Target, the Hpt domain-containing protein from Arthrobacter pityocampae: MPPNADPDLPLLDLTVLGDLERQLGEPGPARAFVRDYIAAFGDRYLRLERSITDQDPAAALEAVLSLRSSSIMVGAERLAALASALGTAVSSASPGSARRALPELERCGLATIGKLETLYLDPV

Starting nanobody, numbered sequentially along the chain: EVQLVESGGGLVQAGGSLRLFCAASGFTSNTYMMAWLRQAPGKRREWVALIVYDDFIDYADSVKDRFTISRDNAKNTVSLQMNSLKPEDTAIYFCARWDLGGRPLWGQGTQVTVSS

The two are predicted to dock like this:
Amino acid sequence: MPPNADPDLPLLDLTVLGDLERQLGEPGPARAFVRDYIAAFGDRYLRLERSITDQDPAAALEAVLSLRSSSIMVGAERLAALASALGTAVSSASPGSARRALPELERCGLATIGKLETLYLDPV
Amino acid sequence: EVQLVESGGGLVQAGGSLRLFCAASGFTSNTYMMAWLRQAPGKRREWVALIVYDDFIDYADSVKDRFTISRDNAKNTVSLQMNSLKPEDTAIYFCARWDLGGRPLWGQGTQVTVSS
């Protein structure tokens, strides 16, 4: 059983993106990265799901590290934690645990995307 | 322990080309974002190019189509190919890297001077 994400972790920490904007000196590149993150999530998830289903641990680890890295950079703390747990399951050659973790990771990713759209890209 | 070292700067004539390198050492992961930024005399530091793990790349409008960012993870380097250089590209160029902690590490910078 892979470790579950801490339920007290926020879905999204917007201070991460605020810091990124300040460090880059303008909001444009951070916003472009977030738009790309949202657009790429489906393909990243499908690649991960396929690699686990095909029992390809090298591809699965690559896919989960990509998801984890990009999630950290947008402040998606809960999704990053789920990706870390899945990476551990993949590295431990526990394919049943890895497969069982996919539905929660997908739900969290879709929720994260929704928050990025409504709270960061197009706040009311 | 961790370091970023820029190299490849120098003096070049307008219309010329230069290639900058950012060598990383002491890092334990390839999960990162890197950027090139520049600061011209009397101006604020400005973003130039961005590369994220897994191939997202973006450029500032002022350098688009002239500059190309690329990386070689086997050598732990990121480079910036700068073509069709203009005097307004004169600046100190910095690389910055964001790892898992979310706080960037900066290099010391390398000078690029474009003469007319």

Everything said here about structures and binding was predicted by computation, not measured.

## Round 1: F56H

F56H, in CDR2, was predicted to impair binding severely. The binder's Phe56 had rested against target Ala32, Phe33 and Asp36, whereas the histidine variant could not be placed reliably. A smaller, more polar ring probably suited this partly hydrophobic patch less well.

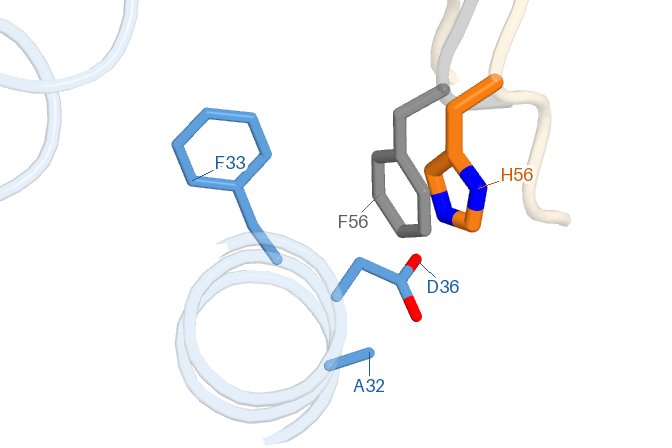
F56H beside target Ala32, Phe33 and Asp36, with the old side chain gray, the new one orange and target residues blue. Dashes in these pictures mark polar contacts in a single prediction; only those that persist from model to model count as bonds in the text.

## Round 2: F56V

With F56V, predicted binding was also greatly impaired, and no dependable binding mode emerged. Valine kept the position hydrophobic but was likely too short to cover the surface that phenylalanine had reached.

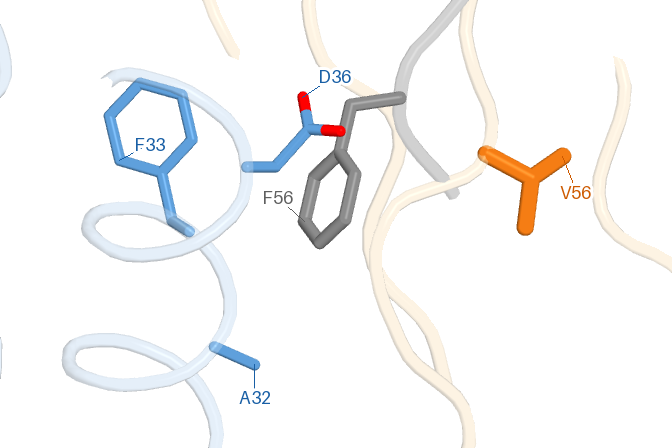
F56V laid onto the parent's pose, near target Ala32, Phe33 and Asp36.

## Round 3: D99L, L100S, P104R

Together, the CDR3 changes D99L, L100S and P104R were predicted to impair binding sharply. In the parent, Leu100 had met target Ile72 and Pro104 target Gln23, while Asp99 had no stable partner. The variant's placement was too uncertain to reveal which change mattered.

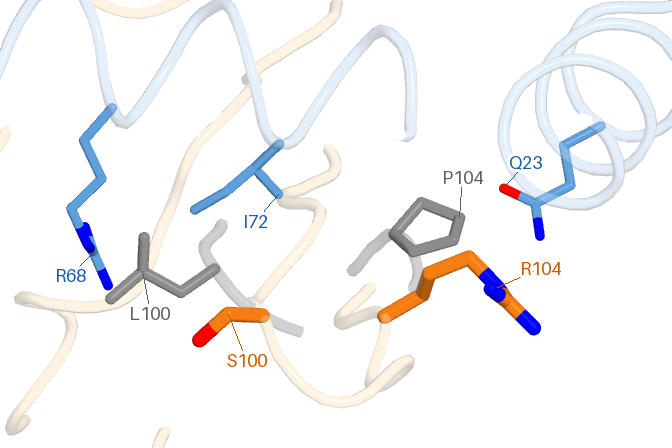
L100S and P104R with target Gln23, Arg68 and Ile72.

## Round 4: L50S, F56L, G102N

Combining L50S and F56L in CDR2 with G102N in CDR3 heavily impaired predicted binding and left the orientation unresolved. The binder's Leu50 and Gly102 had only grazed target Pro29 and Gln23, respectively. Losing the Phe56 ring was a plausible cause, given the earlier rounds, but it was not isolated here.

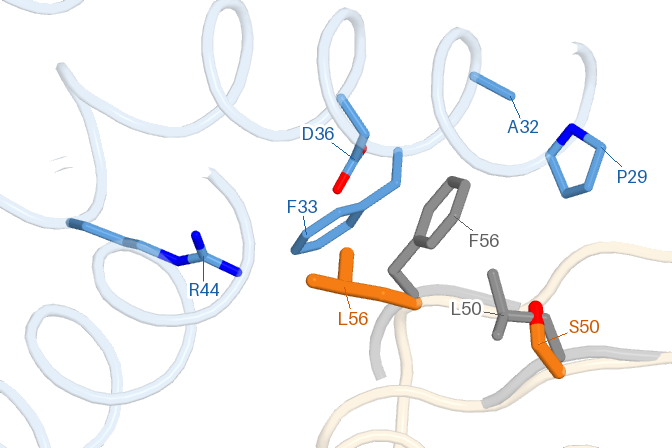
F56L and L50S laid onto the parent's pose, with target Pro29, Ala32, Phe33, Asp36 and Arg44.

## Round 5: T31S, Y53R, P104W

T31S, Y53R and P104W, one in each CDR, were predicted to impair binding greatly. The binder's Thr31, Tyr53 and Pro104 had contacted target Ser69, Ser66 and Gln23, respectively. The variant docked elsewhere: Arg53 formed a salt bridge with target Glu106, Trp104 lay against target Gly114, Glu117 and Thr118, and Ser31 had no lasting contact. These new interactions apparently did not make up for the original site.

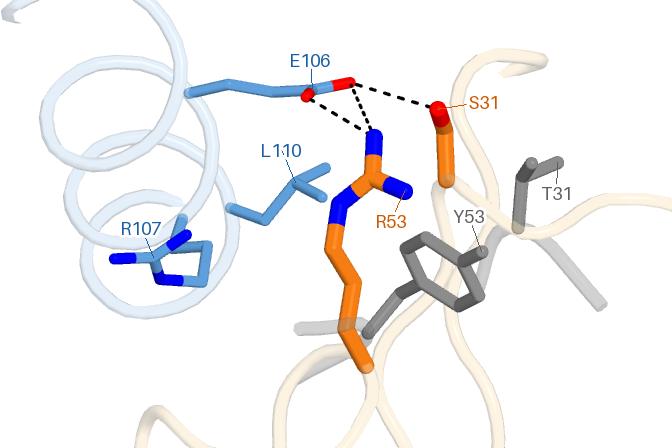
Y53R and T31S near target Glu106, Arg107 and Leu110, with the parent laid onto the new pose.

## Round 6: P104V

P104V, in CDR3, was predicted to improve binding greatly. Proline had contacted only target Gln23. Valine kept that contact, reached target Leu24 and made a backbone hydrogen bond to Gln23. Unlike proline, valine has a backbone NH to donate, and this, along with added hydrophobic contact, may explain the gain. The variant became the parent.

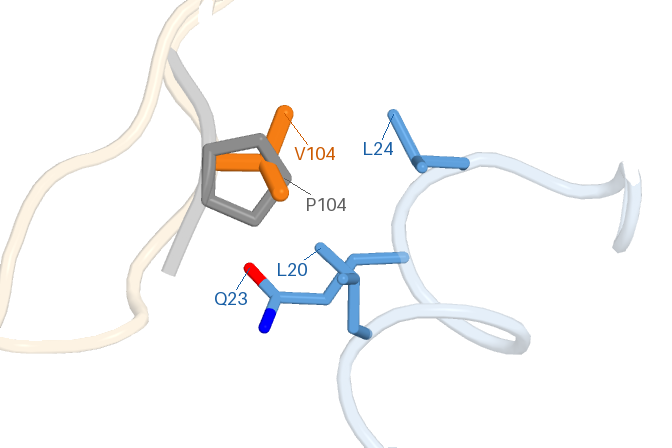
P104V with target Leu20, Gln23 and Leu24, the previous parent laid onto the new pose.

## Round 7: W98R

Predicted binding was impaired by W98R in CDR3. The tryptophan had covered target Leu20 and Leu24, a greasy surface poorly suited to a charge. The nanobody adopted a different pose, with Arg98 against target Ile113 and salt-bridged to Glu117. The parent stayed.

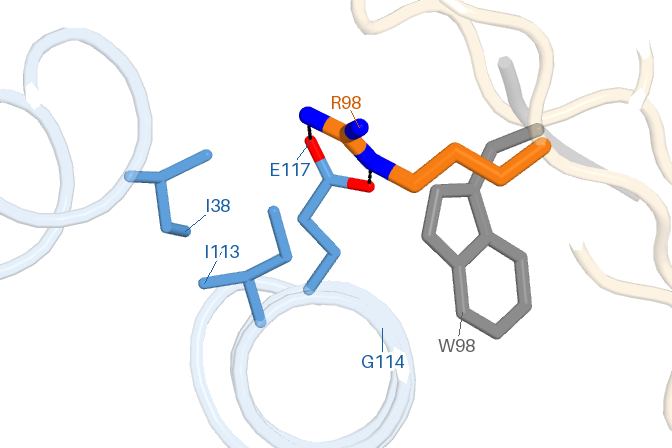
W98R near target Ile38, Ile113, Gly114 and Glu117, with the parent laid onto the new pose.

## Round 8: G101N

G101N left predicted binding essentially unchanged and was not kept. Neither residue at this CDR3 position engaged the target consistently, which probably explains the tolerance.

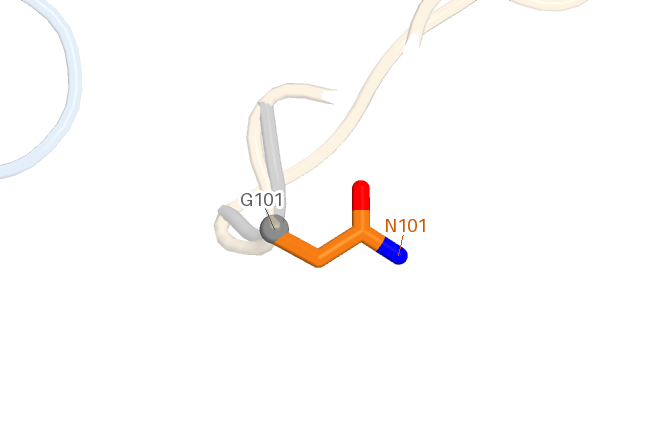
G101N, with no target residue close enough to be drawn.

## Round 9: R103H

R103H, also in CDR3, was predicted to make little difference and was not adopted. Both side chains merely brushed target Gln23, so the arginine's charge seemed dispensable.

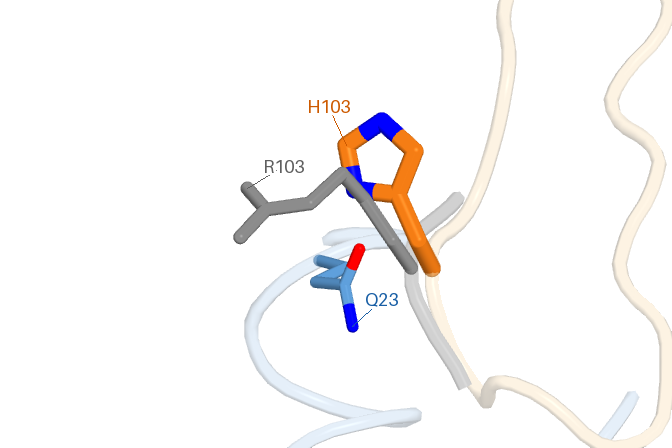
R103H beside target Gln23.

## Round 10: L50R, D58K, L100R

The combination of L50R, D58K and L100R was predicted to impair binding. The binder's Arg50 and Lys58 both formed salt bridges with target Asp36, but Leu50's contacts with target Pro29 and Ala32 disappeared. Arg100 only skimmed the target where leucine had nestled against Ser69, Ile72 and Met73. The pose shifted, breaking framework Arg45's hydrogen bond to the target Leu24 backbone. The added charge pairs apparently did not repay the lost fit.

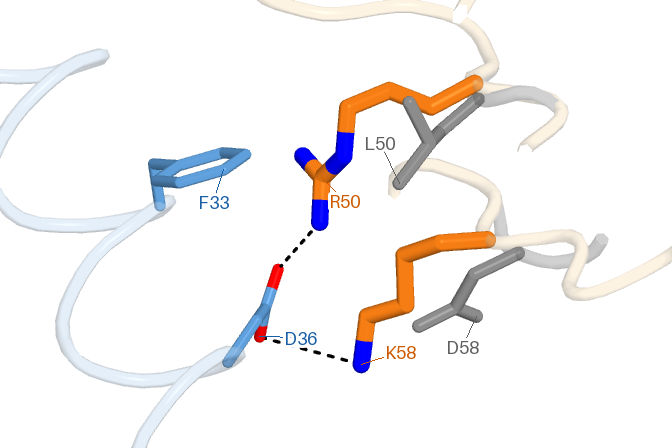
L50R and D58K with target Phe33 and Asp36, the parent laid onto the new pose.

## Round 11: D54Q

D54Q, in CDR2, had no clear effect on predicted binding. The aspartate's salt bridge with target Arg44 vanished, and glutamine found no regular partner, suggesting that this bridge contributed little. The parent was retained.

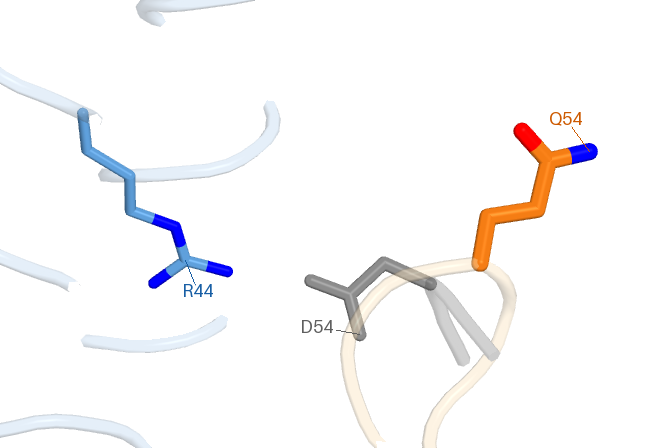
D54Q near target Arg44.

## Round 12: T31V, D54E, L100S

Predicted binding stayed about level with T31V, D54E and L100S, and none was carried forward. The binder's longer Glu54 paired with target Arg44 and Arg47 and hydrogen-bonded to Ser66. Ser100 gave up most of leucine's packing around target Ile72, and Val31 lost threonine's faint contacts. Gains and losses may have cancelled, or each may have been small.

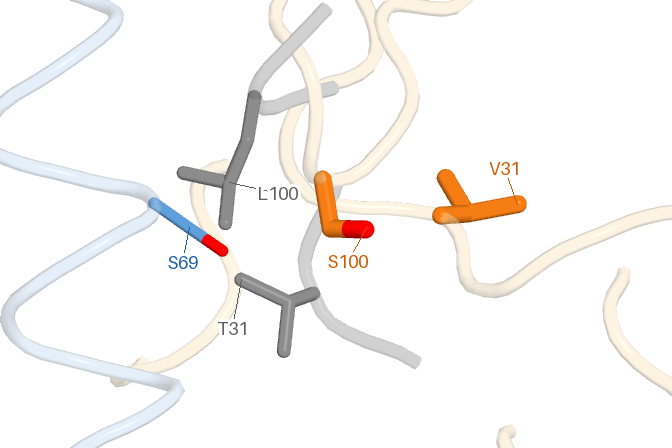
L100S and T31V near target Ser69, with the parent laid onto the new pose.

## Round 13: T31Y, F56R, A96Y

T31Y, F56R and A96Y together were predicted to impair binding severely. The binder's Tyr31 and Tyr96 made fuller contact with target Ser69 and Leu24, respectively, but its Trp47 lost target Ala32 and its Trp106 lost Leu24. Arg56 formed a salt bridge with target Asp36 while sitting near the like-charged Arg44. Repulsion, crowding or the missing Phe56 ring could each have contributed.

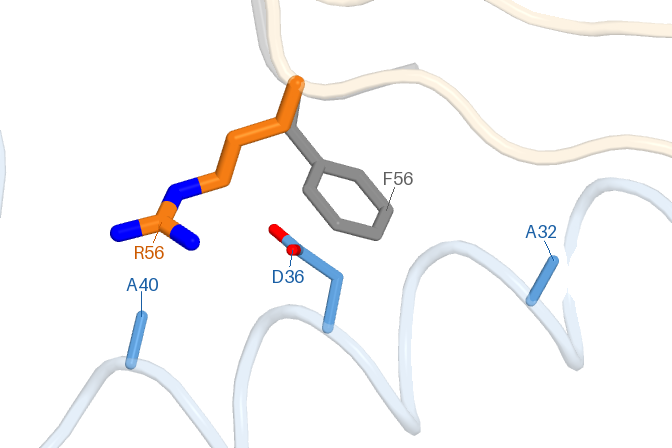
F56R with target Ala32, Asp36 and Ala40.

## Round 14: V52W, F56K, D99M

A large impairment of predicted binding followed V52W, F56K and D99M. The binder's Trp52 extended valine's contact with target Phe33 to Pro29 and Met73, but Lys56 scarcely reached target Asp36 and Met99 had no stable partner. The pose shifted, exchanging several framework contacts. Tryptophan's bulk may have displaced the nanobody, though replacing Phe56 could have sufficed.

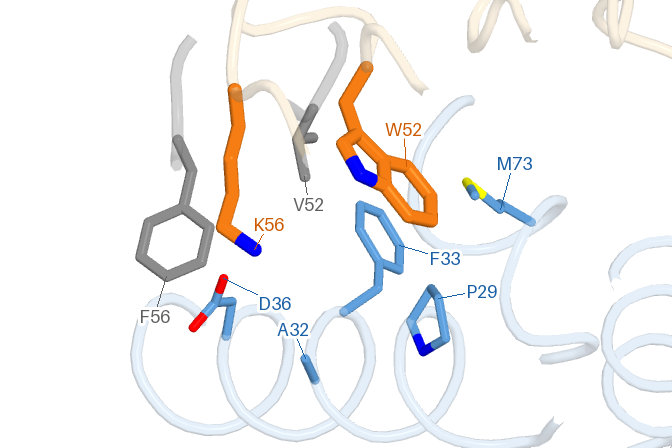
V52W and F56K with target Pro29, Ala32, Phe33, Asp36 and Met73.

## Round 15: V104I

V104I was predicted to impair binding. Isoleucine still touched target Gln23 but lost valine's backbone hydrogen bond and its contact with target Leu24. The binder's Leu50 also parted from target Pro29. One extra carbon seemed to disturb a close fit, and valine stayed.

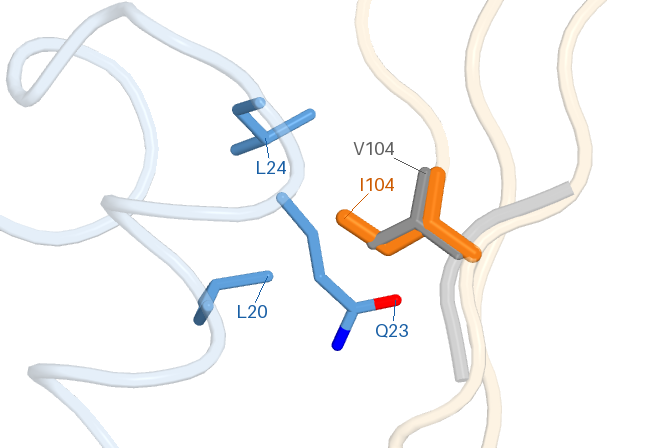
V104I with target Leu20, Gln23 and Leu24.

## Round 16: N30D, Y32T, G101N

N30D and Y32T in CDR1, together with G101N, were predicted to improve binding. Where the binder's Tyr32 had lacked a stable contact, threonine settled against target Ser69, Ile72 and Met73. Positions 30 and 101 remained unengaged. The pose shifted, bringing the binder's Met33 and Trp47 onto target Leu24 and giving Trp47 a hydrogen bond to target Glu26, at the cost of some other framework contacts. The compact threonine may have allowed a closer approach, but it was never tested alone. All three changes entered the parent.

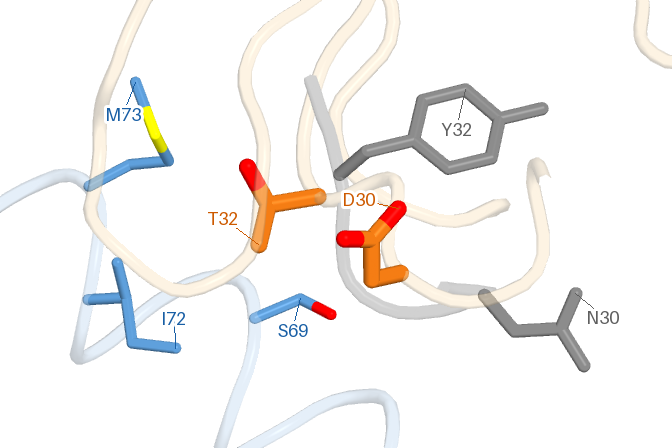
Y32T and N30D with target Ser69, Ile72 and Met73, the previous parent laid onto the new pose.

## Round 17: F56E

F56E was predicted to impair binding greatly. Glutamate formed a salt bridge with target Arg44 but gave up phenylalanine's contacts with Ala32, Phe33 and Asp36. The pose shifted, placing the binder's Asp58 near the like-charged target Asp36 and pulling its Met33 off target Leu20 and Leu24. A charge pair seemed a poor substitute for the ring, and the change was dropped.

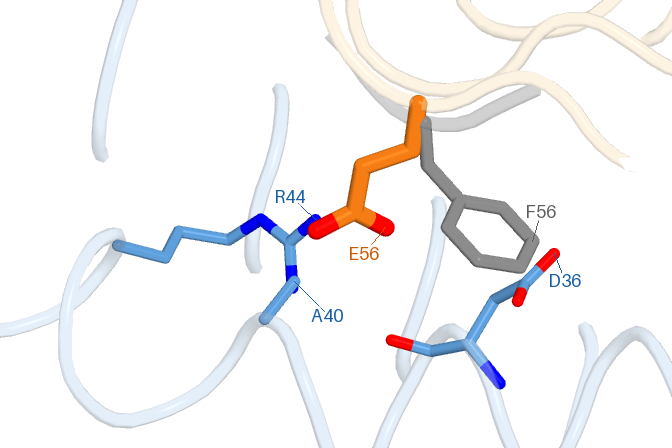
F56E with target Asp36, Ala40 and Arg44, the parent laid onto the new pose.

## The final design and what the predictions favored

The best design came from round 16 and carried N30D, Y32T, G101N and P104V. Its interface was modelled with confidence, and its predicted binding was greatly improved over the start.

Final nanobody: EVQLVESGGGLVQAGGSLRLFCAASGFTSDTTMMAWLRQAPGKRREWVALIVYDDFIDYADSVKDRFTISRDNAKNTVSLQMNSLKPEDTAIYFCARWDLNGRVLWGQGTQVTVSS

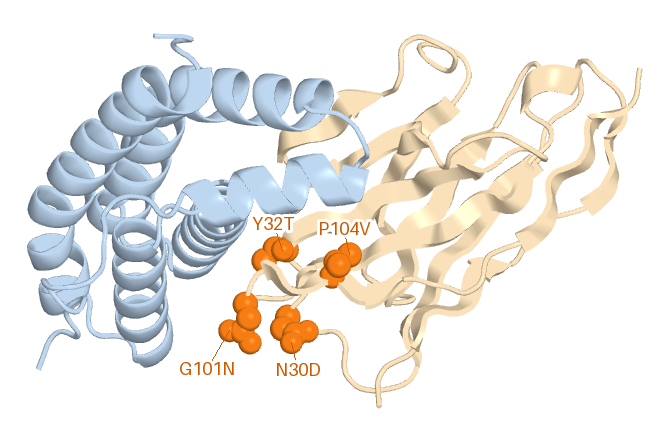
The final complex, with the target pale blue, the binder pale orange and side chains differing from the start as orange spheres.

The predictions favored hydrophobic coverage of this mostly helical site. The clearest preference was for phenylalanine at binder position 56, against target Ala32, Phe33 and Asp36: every variant that replaced it fared far worse. Trp98 supplied a second aromatic anchor, ending on target Leu20 and Met73 with a hydrogen bond to Gln23. Beside target Gln23, position 104 favored valine over proline or isoleucine.

The binder's Thr32, Met33 and Leu100 covered the area around target Ile72 and Met73, and Trp47 spanned target Leu24, Glu26 and Pro29. Binder Val52 met target Phe33, Tyr53 hydrogen-bonded to target Glu62, and Asp55 paired with target Arg44, although these were not tested individually. Binder positions 54, 101 and 103 tolerated the changes tried.

The main thing to avoid, by these predictions, was trading hydrophobic packing for charge, particularly at binder positions 56 and 98. No variant that made this trade improved predicted binding, even when new salt bridges formed.